Target, a bacterial DUF6036 domain-containing protein (possibly a single domain of it): MQYAIIDKDWLWTVIETWDKYLPSPIRLIACGGTALTLQNFKASTKDIDFLVPKDDEYRKLIKTLKKLDYRKISGFKWTGPGGFEIDLFTGRQIFTTELLESPLDPDNHIKIRQLKKIYVGVLNDEDFIISKMFRGTLVDEEDCLRLIRARGESFDRKKLEERYREAAQYQLNPDAAIGSLTQLMRRSEE

Starting design, a 65-residue minibinder: MKFTPEQRAELEAMEDELQDGRAYLLNVIENSEDPKKARRVFGKFIGSLNIFIERLDQALEEAAR

The two are predicted to dock like this:
């Protein structure tokens, strides 16, 4: 079975399968296109993207994936049965982004659902934007605009700016990263 | 491009070692007396490590395809 496009129903099918085979609880924090899809801001995503902030929980998921015939492609990337791809991170690292605080703190994620063993959340708005903009592709910028527009007046621009400027200190070039935020905010007002 | 099984194992071990060093440096920064100041001084080393790890990981991914 091959999935070139991963919608919300398929995401839950995958997560529920993991929940069935895990020996003990873990906490997943969705990022990337997965976070948008779970929040209904995007119909589908190409990859499944999760952060498992606690290393012991991350290792438990890895053992379960190996038992379910997932194949490791690289340190971050796995391919599942039928060929869909998963990016798995641990700690506070998402690709080249280092988050300032644990995404497990209640203010740093949005709860989506508690299964029997798996807690599922998504990054808060600020950390989502930080993780996308530090990579900074055109698609990343469009995803950020999509989120900002979906939040409308509830989007806290000051909280984003303060958090982003501090997180940028973990980038090789903080000024360049901060410059990208200025461009994003300008586009969000068009 | 493909790596031999031995070459791939060596590169994966290097990635693991880099991740361990990164985690140690983060712990030092965040448990310092002034984490904000430590981040301004040492944070770019985390940035360098994250970029290097990402590039190595991308190369391993491309080789596996």

The site consisted mostly of target loops, spanning I73–F76, R92–L100 and Q171–L172, together with strand residues K77 and E85 and helical residues E166, Q169 and Y170. Binder helix 1 contacted target I73, R92, Q93, E98 and Y170. Binder helix 2 ran from target E166 and Y170, past T96, to the loop around F76. All structures and binding outcomes below were computational estimates, and none was measured.

Round 1 tested R40Y/K44A, which gave a large predicted loss. On binder helix 2, R40 had formed a salt bridge with target E166 and rested against Q169, while K44 had grazed target Q169, Q171 and L172. The variant had no reliable pose. Losing the salt bridge may have mattered, but the two edits were not separated.

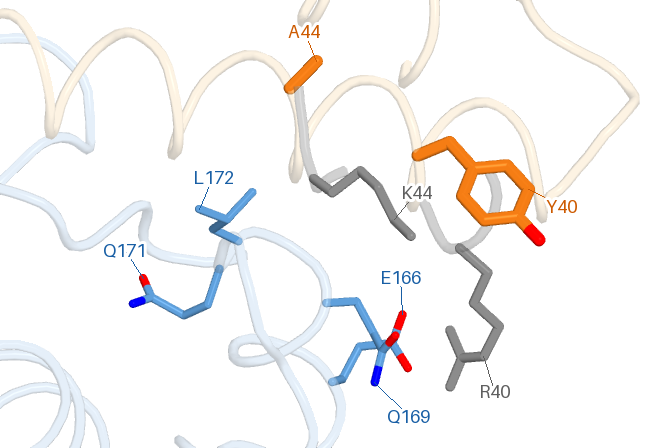
R40Y/K44A, overlaid on the earlier pose near target E166, Q169, Q171 and L172, with old side chains gray, new ones orange and target residues blue. Throughout, dashed lines are the polar contacts of just the one model drawn; a bond that most other predictions lack is treated as absent in the text.

In round 2, G43A ranked far worse. Binder G43, in helix 2, had lain just within reach of target Q169 and Y170, and the variant could not be placed with confidence. Because alanine adds only a methyl group, the result suggested that the helix had little room to spare here.

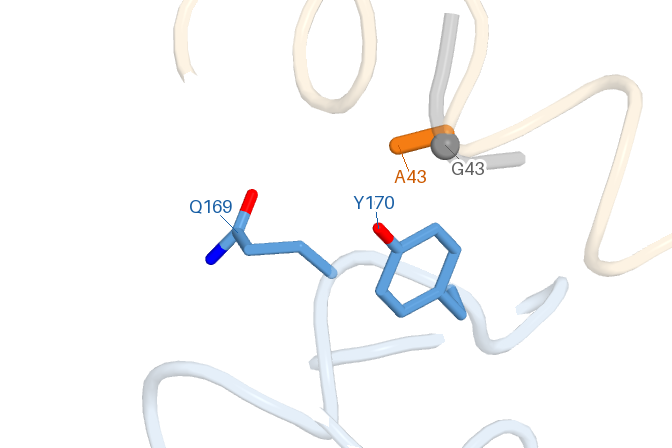
G43A beside target Q169 and Y170.

With R22Y/G47V in round 3, the modelled interface deteriorated. R22, on binder helix 1, had touched target Q93 and paired with E98, and G47, on helix 2, had made a backbone-to-backbone hydrogen bond with target Y170. In the altered pose, Y22 had no stable contact and V47 lay against target T96. Either the lost charge or the added bulk could have moved the binder.

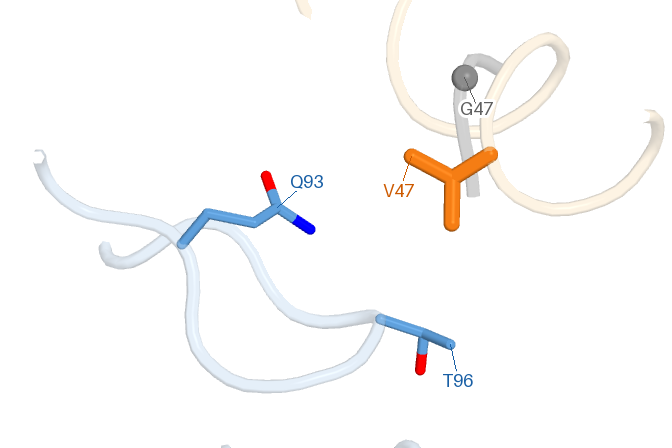
G47V near target Q93 and T96, with the earlier binder overlaid on the variant's pose.

Round 4 combined G43V/N50S and produced a predicted loss. N50, on binder helix 2, had hydrogen-bonded to target Q93 and E98 and contacted T96. The binder settled differently, with V43 only brushing target Q93 and S50 making no lasting contact. Serine may have been too short to bridge both partners, although crowding at position 43 was also plausible.

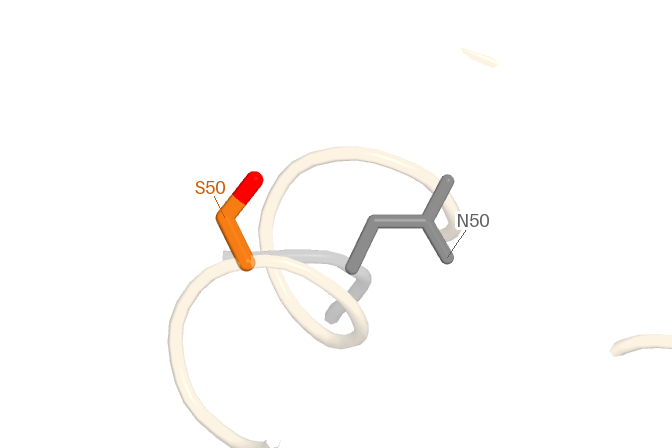
N50S, with the earlier binder overlaid on the variant's pose and no target residue close enough to draw.

R40M, tested alone in round 5, caused a large predicted loss. Methionine retained a long side chain but could not form the salt bridge with target E166, and no dependable pose emerged. Together with round 1, this pointed to a need for the charged end of arginine.

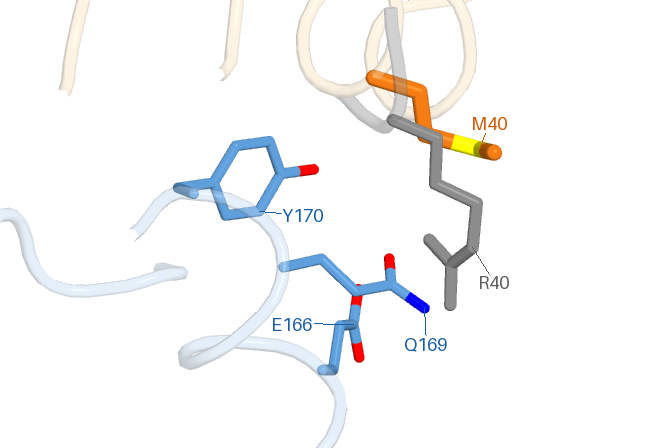
R40M near target E166, Q169 and Y170.

Round 6 introduced I51E/D57E, and the design ranked much worse. On binder helix 2, I51 had packed against target L172, while D57 had hydrogen-bonded to target S74 and the backbone of G75 and F76. The variant's placement was uncertain. A longer acid may have overshot that loop, or a negative charge may have been unfavorable beside L172.

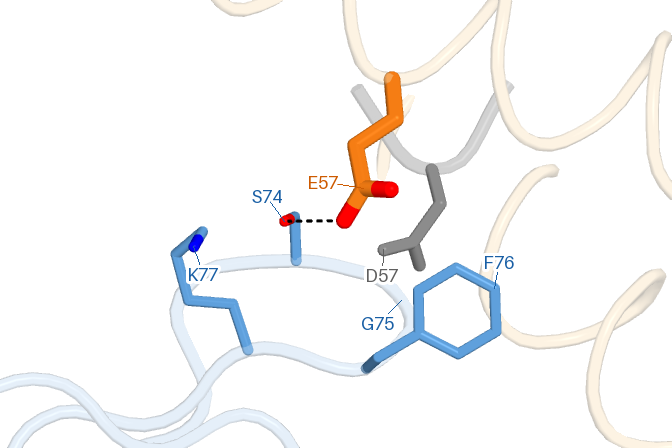
D57E near target S74, G75, F76 and K77.

The modelled interface deteriorated with G43M/I46F in round 7. Binder I46, on helix 2, had sat against target E98 and Y170. The pose changed, and neither new side chain held a contact. Both edits added bulk near target Y170, which may have prevented close approach.

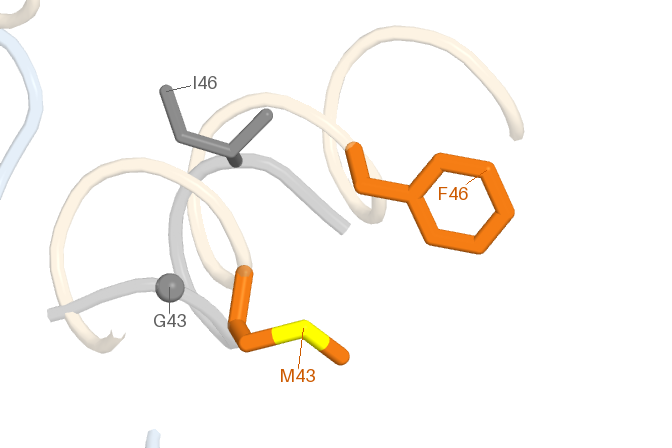
G43M/I46F, with the earlier binder overlaid on the variant's pose and no target residue close enough to draw.

In round 8, L60A ranked worse. L60, late in binder helix 2, had made only a marginal contact with target I73, yet alanine lost that contact and the binder changed pose. So light a contact did not readily explain the result.

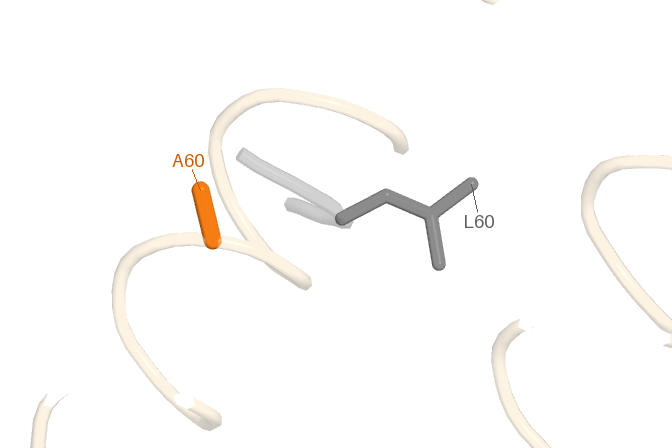
L60A, with the earlier binder overlaid on the variant's pose and no target residue close enough to draw.

Round 9 tested E30W, and the modelled interface deteriorated sharply. E30, on binder helix 1, had formed a salt bridge with target R92 and a hydrogen bond with Y170. No reliable pose was found with tryptophan, whose large, neutral ring was probably a poor substitute for a carboxylate serving two polar partners.

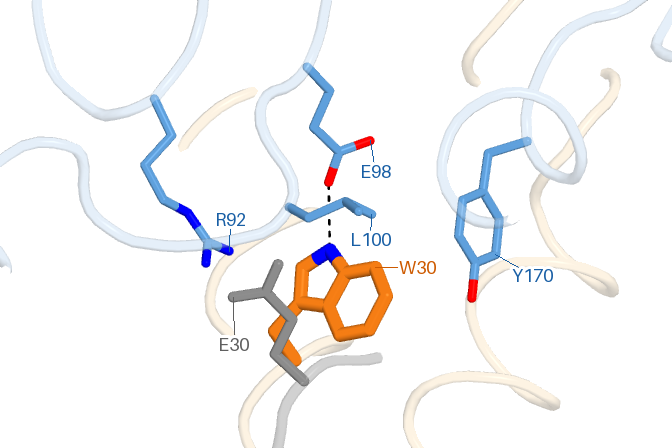
E30W near target R92, E98, L100 and Y170.

G43A/I53M gave a predicted loss in round 10. I53, on binder helix 2, had made a hydrophobic contact with target F76. The binder adopted another pose, in which neither A43 nor M53 consistently reached the target. Since G43A alone had already ranked far worse, the loss could not be assigned to methionine.

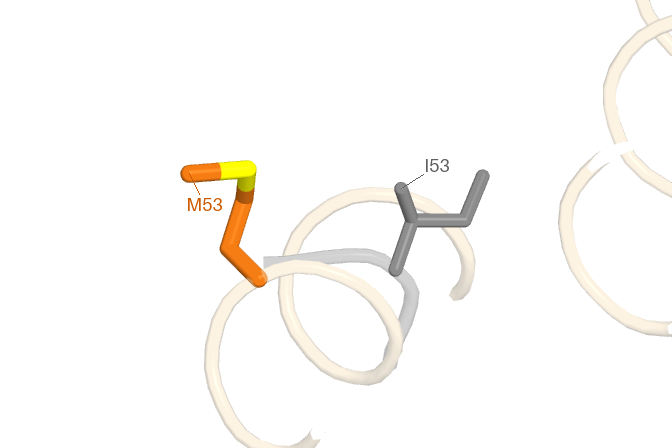
I53M, with the earlier binder overlaid on the variant's pose and no target residue close enough to draw.

In round 11, K44I/E54T ranked far worse. On binder helix 2, K44 had lightly touched the target around Q171, and E54 had packed against target F95 and T96. The variant lacked a trustworthy pose. Both edits removed a charge and introduced a β-branched residue, which can be unfavorable in a helix, but their contributions were unresolved.

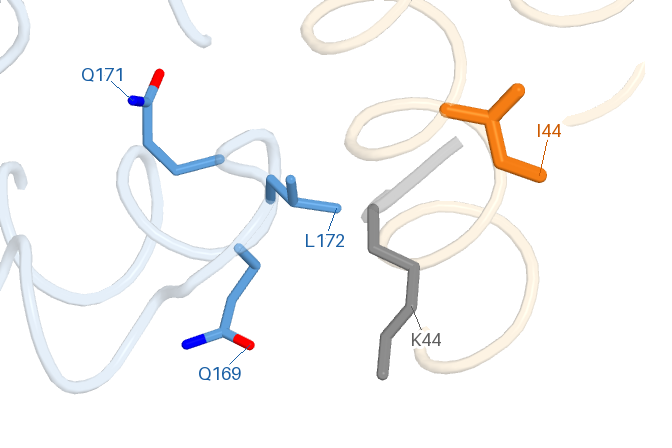
K44I, overlaid on the earlier pose near target Q169, Q171 and L172.

Round 12 tested E33P, which yielded a predicted gain and replaced the starting design as the running best. Position 33 lay in the loop between the binder helices and had no stable target contact before or after. The contacts therefore offered no explanation, although proline may have stiffened the turn that positioned the helices.

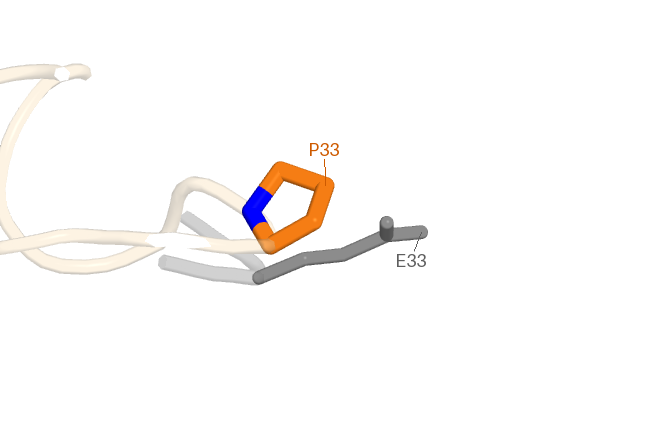
E33P, with no target residue close enough to draw.

Adding K44M/I46H in round 13 led to a large predicted loss, so only E33P was retained. The edits removed the lysine near target Q169 and put a polar ring where isoleucine had contacted target E98 and Y170. No pose was well supported. As in round 7, a ring at binder position 46 may have fitted poorly, but neither edit was tested alone.

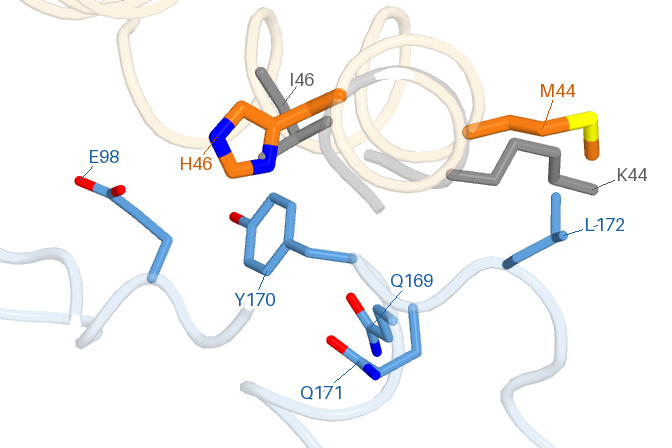
K44M/I46H near target E98, Q169, Y170, Q171 and L172.

With D16K/I51H in round 14, the modelled interface improved, and both edits joined E33P in the running best. Position 16, on binder helix 1, made no steady contact with either charge. Binder position 51 exchanged its packing against target L172 for a glancing contact with T96. The L172 contact thus appeared dispensable, although the contacts did not show which edit helped or why.

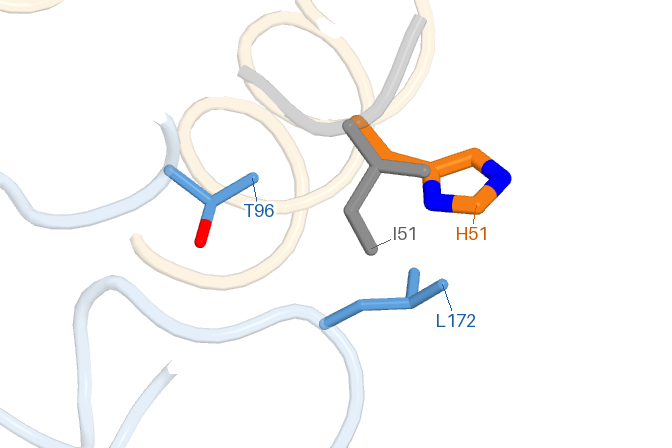
I51H near target T96 and L172.

In round 15, R22K/E54D ranked better and was carried forward. Binder K22 preserved the salt bridge with target E98, packed against it and added a hydrogen bond to Q93. The shorter D54 stayed against target T96 but no longer reached F95. Elsewhere, binder N50 regained packing against target Q93, and binder K36 lost a contact with target E166. Both edits conserved charge while reducing size, which may have allowed a closer fit, though neither was isolated.

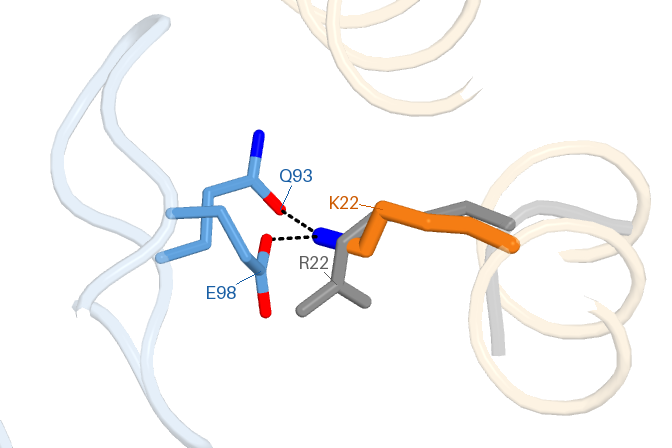
R22K near target Q93 and E98.

The best design overall carried D16K/R22K/E33P/I51H/E54D, ranked far better than the start and had a confidently predicted interface.

Final design: MKFTPEQRAELEAMEKELQDGKAYLLNVIENSPDPKKARRVFGKFIGSLNHFIDRLDQALEEAAR

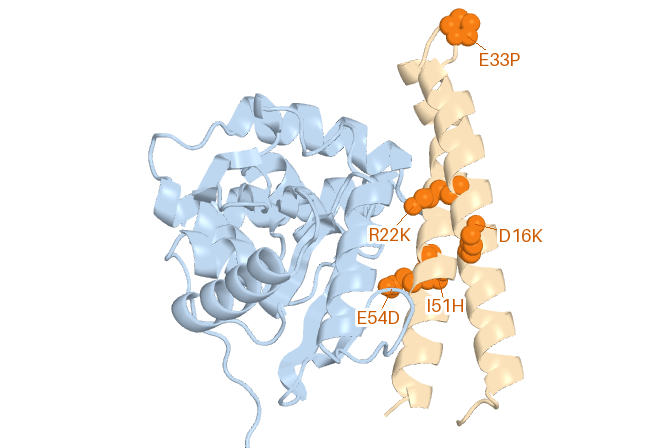
The final complex, with the target pale blue, the binder pale orange and side chains that differ from the start shown as orange spheres.

Taken together, the predictions favored a binder that matched the target's charges and brought helix 2 close to Q169 and Y170. Single edits supported arginine at binder position 40 for target E166, glutamate at 30 for target R92 and Y170, glycine at 43, leucine at 60 and proline at loop position 33.

Paired edits and retained contacts suggested, less firmly, a positive residue at binder position 22 for target E98, glycine at 47 against target Y170, and asparagine at 50 bridging target Q93 and E98. They also favored a short acid at 57 for the target's S74–F76 loop, an acid at 54 beside target T96, lysine at 44, and isoleucine at 46 and 53 against target Y170 and F76, respectively. Binder R39 contacted target L100, E166, Q169 and Y170 in both the starting and final models but was never varied. The predictions argued mainly against neutralizing the binder's salt bridges at positions 22, 30 and 40, or adding bulk at 43, 46 and 47.